An arginine, set among strands that also carry a tyrosine and a phenylalanine, marked the binding site on this target, a small secreted protein from Fusarium. Structures and the effects of each replacement were computed, and none was measured.

Target sequence: MHYTTILSTILSLAVATSANAAALNPRATRKANEFVSDNCAQGTASYEHNSGFINDVTMDDTSNSVYFAAGPWFYYDGKTENGGSCTGNLLGSWANDNDHPCVNLNQRGGDSRRIRCVRWNNGI

Starting 92-residue minibinder: NSREELERMYADAERRFYSIAREFLSPEQARRALRAYARRARGRSLEQASDVMQFLMEYIYMINPGNPEMLRRINSLAASLARFRREARAAQ

The binder met the target through helices 2, 3 and 4. Each candidate was made from, and compared with, the best design up to that point, called the parent sequence. All replacements were in the binder.

Y61N was expected to reduce affinity. On helix 3, the tyrosine had rested against the target's Phe74, Leu90 and Gly92, and with asparagine the complex could not be modelled reliably. A small polar amide was probably a poor cover for this largely nonpolar patch. Tyr61 stayed.

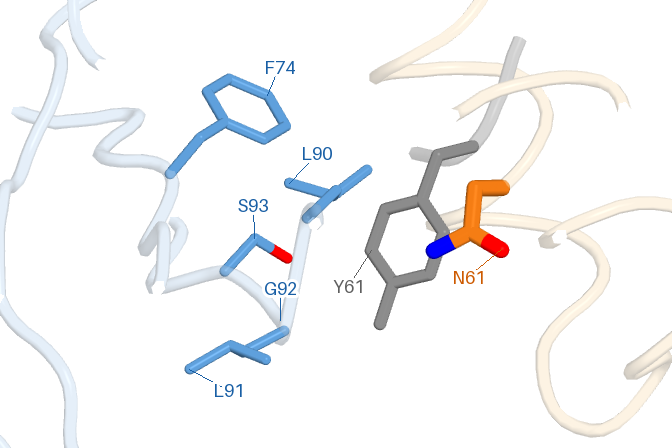
Y61N near target Phe74, Leu90 and Gly92, with the old side chain gray, the new one orange and target residues blue. These views use one predicted model apiece and draw its polar contacts as dashes; some don't hold up in repeat predictions, and the text doesn't count them.

Q54H, also on helix 3, left predicted affinity about unchanged. Histidine, like glutamine, hydrogen-bonded to the target's Tyr76, so either polar group seemed to serve. Elsewhere, binder Tyr61 gained packing on target Ser93, while binder Asp51 lost its hydrogen bond to target Ser85. Gln54 was retained.

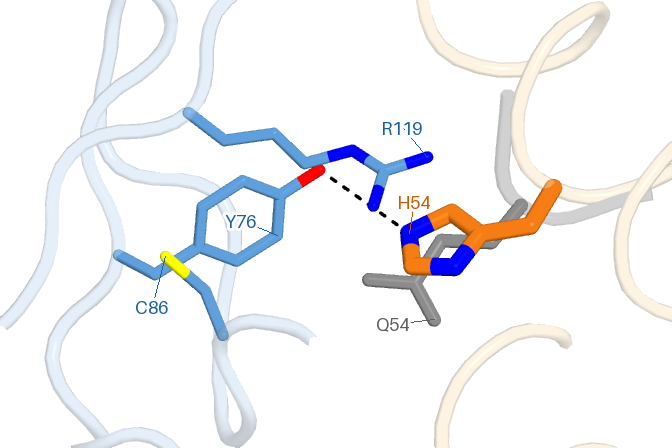
Q54H with target Tyr76, Cys86 and Arg119.

Together, E58W and R89K were expected to reduce affinity greatly. Glu58 of helix 3 had packed against target Phe74 and Tyr76, hydrogen-bonded to Tyr76 and Asn121, and formed a salt bridge with Arg119. Binder Arg89, on helix 4, had only grazed the loop around target Glu81. No dependable pose emerged. Losing the glutamate seemed the likelier cause, although the pairing left this open, and both replacements were dropped.

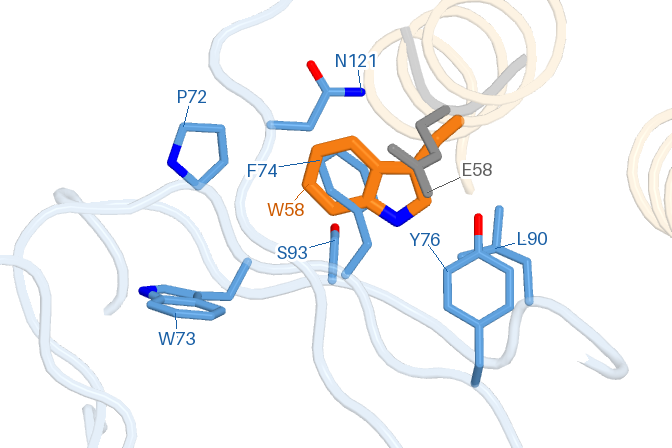
E58W laid onto the parent's pose, near target Phe74, Tyr76 and Asn121.

A reduction in affinity was predicted for N75D, on helix 4, and it was not kept. The asparagine had lain against target Asn89 and Leu90 and hydrogen-bonded to the Leu90 backbone. Aspartate has a similar shape, but it is charged and lacks the amide's hydrogen-bond donor, which may explain why the binder's placement became uncertain.

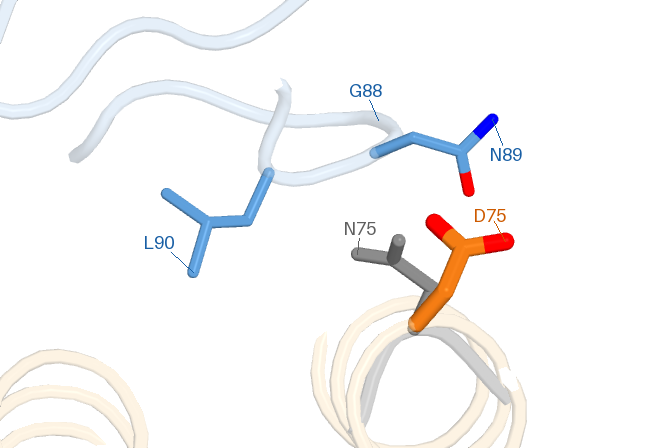
N75D laid onto the parent's pose, beside target Gly88, Asn89 and Leu90.

The candidate with R40K and E58Y was expected to reduce affinity sharply. Arg40 of helix 2 had hydrogen-bonded to the backbone of target Gly123. Lysine preserved its charge, whereas tyrosine at 58 could not form the glutamate's salt bridge with target Arg119. With no trustworthy pose, the two effects could not be separated, and the parent sequence stood.

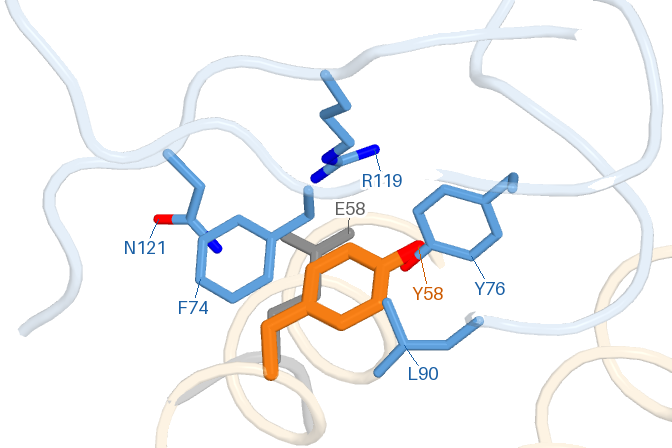
E58Y laid onto the parent's pose, near target Phe74, Tyr76, Arg119 and Asn121.

F55L was expected to enhance affinity. This helix 3 position kept its backbone hydrogen bond and its packing with target Asn121, but leucine leaned on target Arg119 where phenylalanine had touched Gly123. The smaller, branched side chain may have fitted better along the arginine's nonpolar stem. This candidate became the parent sequence.

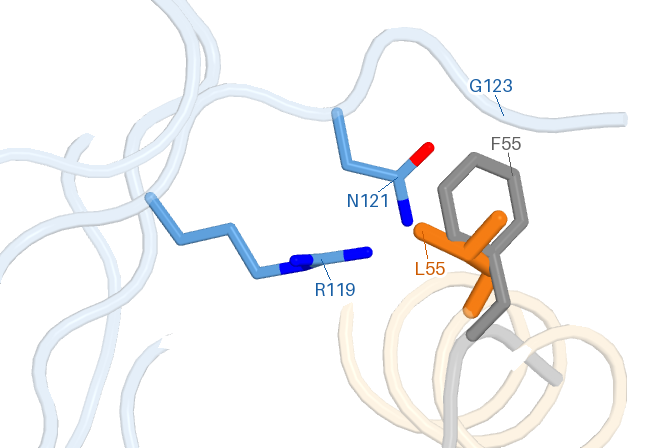
F55L with target Arg119, Asn121 and Gly123.

With L71Q, predicted affinity fell steeply. The leucine on helix 4 had packed against the target's Leu90, and the glutamine candidate had no reliable pose. A polar group presumably could not substitute for this contact between hydrocarbon side chains, and Leu71 remained.

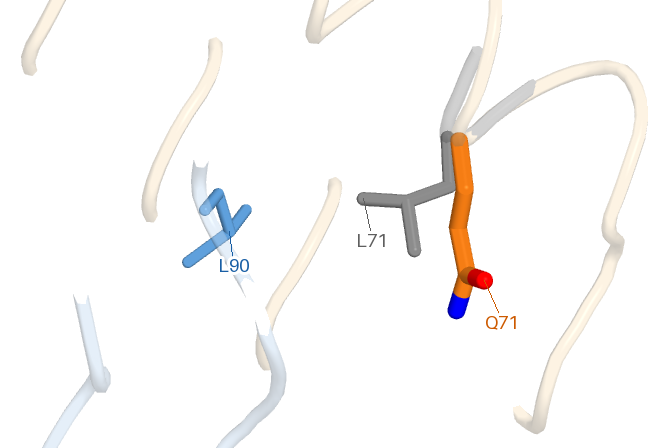
L71Q laid onto the parent's pose, next to target Leu90.

D51E and Y59R, both on helix 3, were jointly expected to enhance affinity. Asp51 had no consistent contact in this parent, but the longer glutamate reached target Ser85 with a hydrogen bond. Tyr59 had packed on target Gly123 and Ile124, whereas arginine kept the Gly123 contact and hydrogen-bonded to the Asn121 backbone. The pose shifted, bringing binder Arg40 and Leu55 against target Ile124. Either replacement could have been responsible, and both were carried forward.

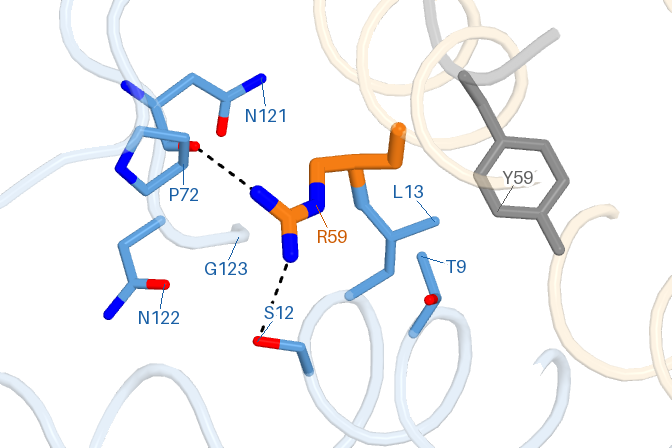
Y59R near target Asn121, Asn122 and Gly123.

E58M alone was expected to bring a large reduction in affinity, and the binder could no longer be placed with confidence. Methionine offered length and a packing surface, but no carboxylate for the target's Arg119, Tyr76 and Asn121. Packing alone therefore seemed insufficient here, and Glu58 stayed.

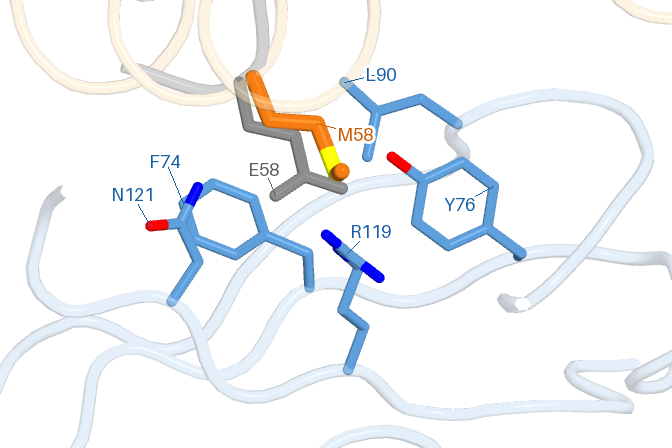
E58M laid onto the parent's pose, among target Phe74, Tyr76, Arg119 and Asn121.

For M62L with A78L, the prediction was a large enhancement of affinity. Leu62 on helix 3 packed against target Pro72 and Phe74, just as methionine had. On helix 4, where Ala78 had made no lasting contact, leucine brushed target Tyr76, Gly88 and Leu90. The pose moved, and binder Gln54 gained a hydrogen bond to the backbone of target Cys86. The leucines may have seated the helices better, but these modest contact changes did not fully explain the gain. Both entered the parent sequence.

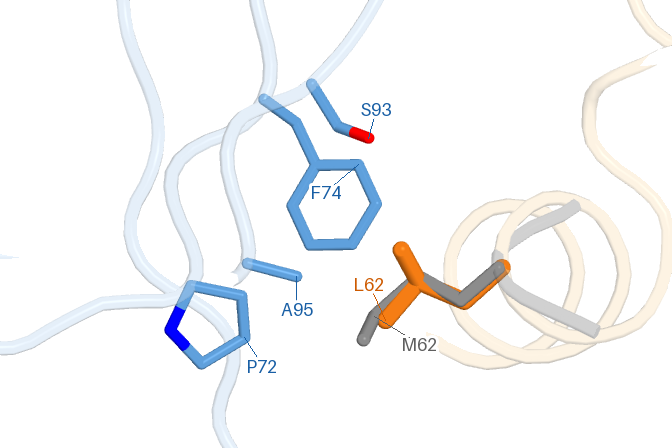
M62L with target Pro72, Phe74, Ser93 and Ala95.

Combining E58S and L71K was expected to reduce affinity severely, and neither was adopted. Serine was short and uncharged where glutamate had paired with target Arg119, and lysine put a charge where leucine had met target Leu90. No credible pose was found. Both positions had been sensitive on their own, so either could have contributed.

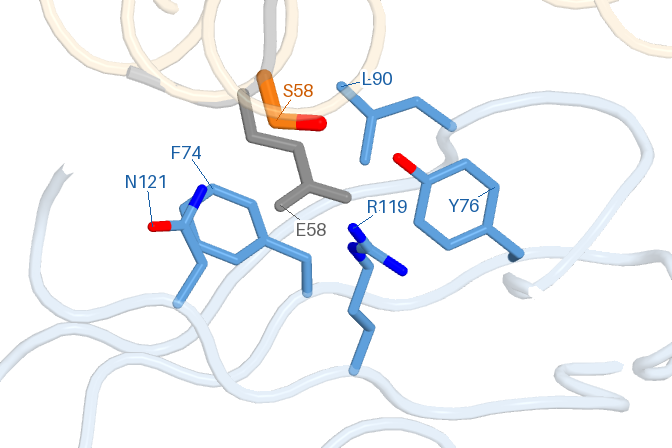
E58S laid onto the parent's pose, near target Phe74, Tyr76, Arg119 and Asn121.

R59H with I74L made little difference to expected affinity. Histidine kept the packing on target Gly123 and Ile124 and hydrogen-bonded to the backbone of Gly123 instead of Asn121, apparently an even trade. On binder helix 4, Ile74 had only skimmed target Leu90, and leucine made no regular contact. The parent sequence was unchanged.

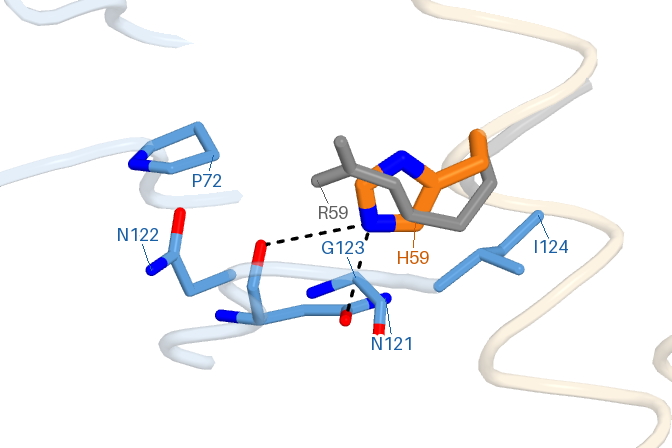
R59H near target Asn121, Gly123 and Ile124.

Affinity was expected to be enhanced by A82N, on helix 4. Alanine had made no steady contact, while the larger asparagine packed against target Thr87. Binder Arg86 also gained a salt bridge with target Glu81, binder Arg89 met the target's own Asn82, and binder Gln54 packed on target Arg119. Closer engagement of helix 4 with this polar loop plausibly accounted for the gain, and the replacement was kept.

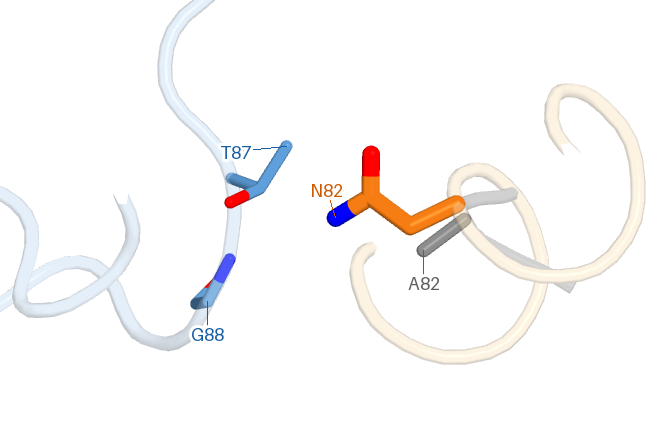
A82N beside target Thr87 and Gly88.

A38E was predicted to be roughly neutral for affinity and was not retained. Neither alanine nor glutamate at this helix 2 position engaged the target, so the added charge presumably had little to act on.

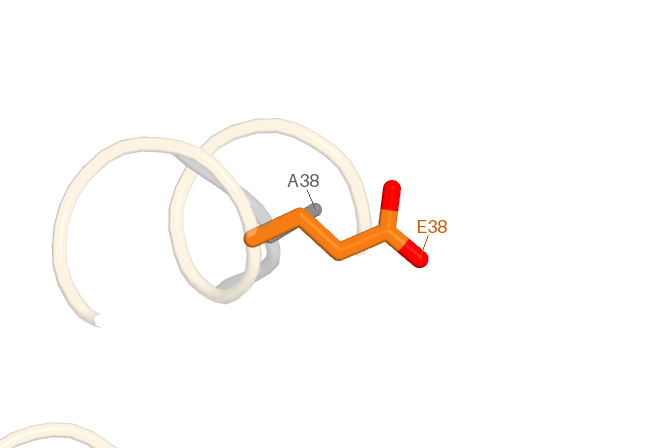
A38E, with no target residue close enough to be drawn.

R40M likewise left expected affinity about where it was. Arginine had packed on the target's terminal Ile124 and hydrogen-bonded to its backbone. Methionine did neither, and binder Leu55 and Leu56 lost their packing on Ile124 too. Contacts at this chain end thus appeared to contribute little, though Arg40 stayed in the parent sequence.

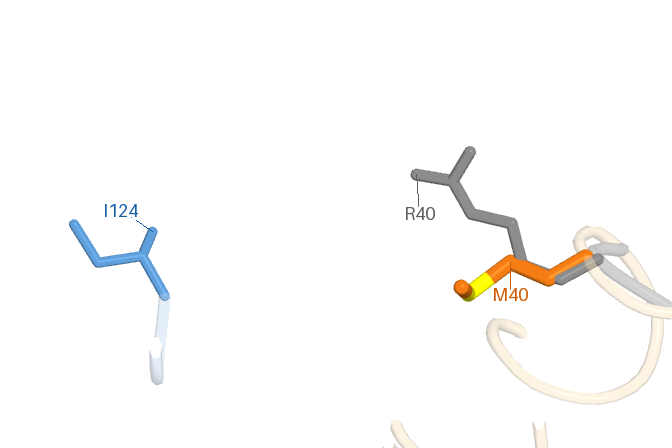
R40M with target Ile124.

E58G was expected to reduce affinity substantially and was discarded. Glycine only brushed target Phe74 and Asn121, without the glutamate's salt bridge or hydrogen bonds. Binder Gln54 also lost its hold on target Tyr76 and Arg119, and binder Arg40 its hydrogen bond to target Ile124, although binder Tyr61 gained contact with target Ser93. Glycine can weaken a helix, but the feature shared by every replacement at 58 was the missing carboxylate.

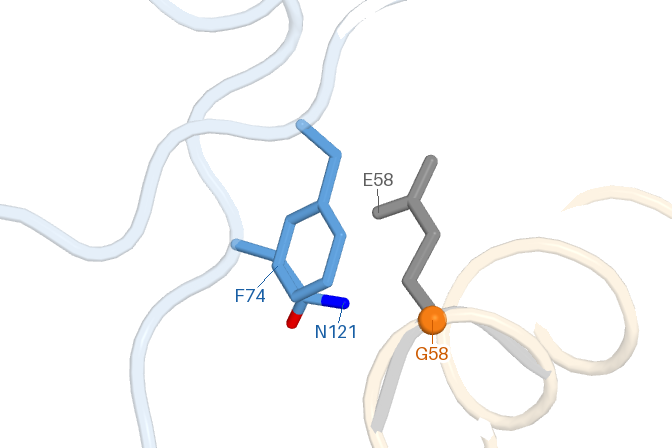
E58G near target Phe74 and Asn121, with the old binder laid onto the new pose.

The best design overall carried D51E, F55L, Y59R, M62L, A78L and A82N. Its interface was confidently modelled, and it was expected to have much higher affinity than the starting binder.

Final sequence: NSREELERMYADAERRFYSIAREFLSPEQARRALRAYARRARGRSLEQASEVMQLLMERIYLINPGNPEMLRRINSLLASLNRFRREARAAQ

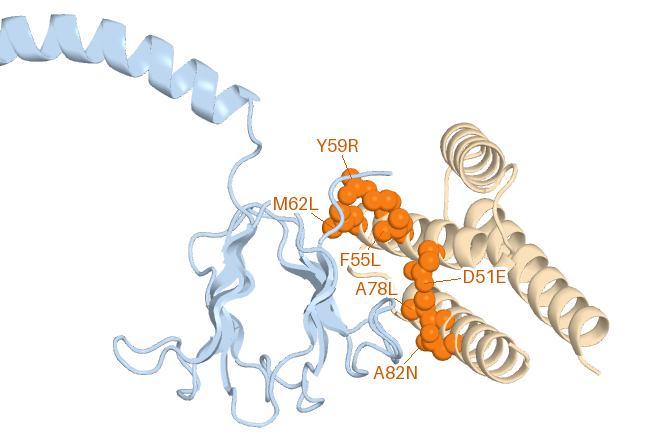
The whole final complex, with the target pale blue, the binder pale orange and the side chains that differ from the start as orange spheres.

Above all, the predictions favored glutamate at binder position 58, paired with the target's Arg119 and hydrogen-bonded to Tyr76 and Asn121. Around it they favored nonpolar cover for the target's Pro72, Phe74 and Leu90, supplied by binder Tyr61, Leu62 and Leu71, along with leucine at 55 and a neutral amide at 75 facing the target's Leu90 backbone.

Toward the edges, the predictions favored asparagine at binder position 82 against target Thr87, and side chains able to hydrogen-bond at 51, 54 and 59. Binder Glu51 with Arg59, and Leu62 with Leu78, were supported only as pairs, while positions 38 and 40 appeared tolerant. The changes to avoid were removing the carboxylate at 58, putting polar side chains at 71 or a small polar one at 61, and placing a negative charge at 75.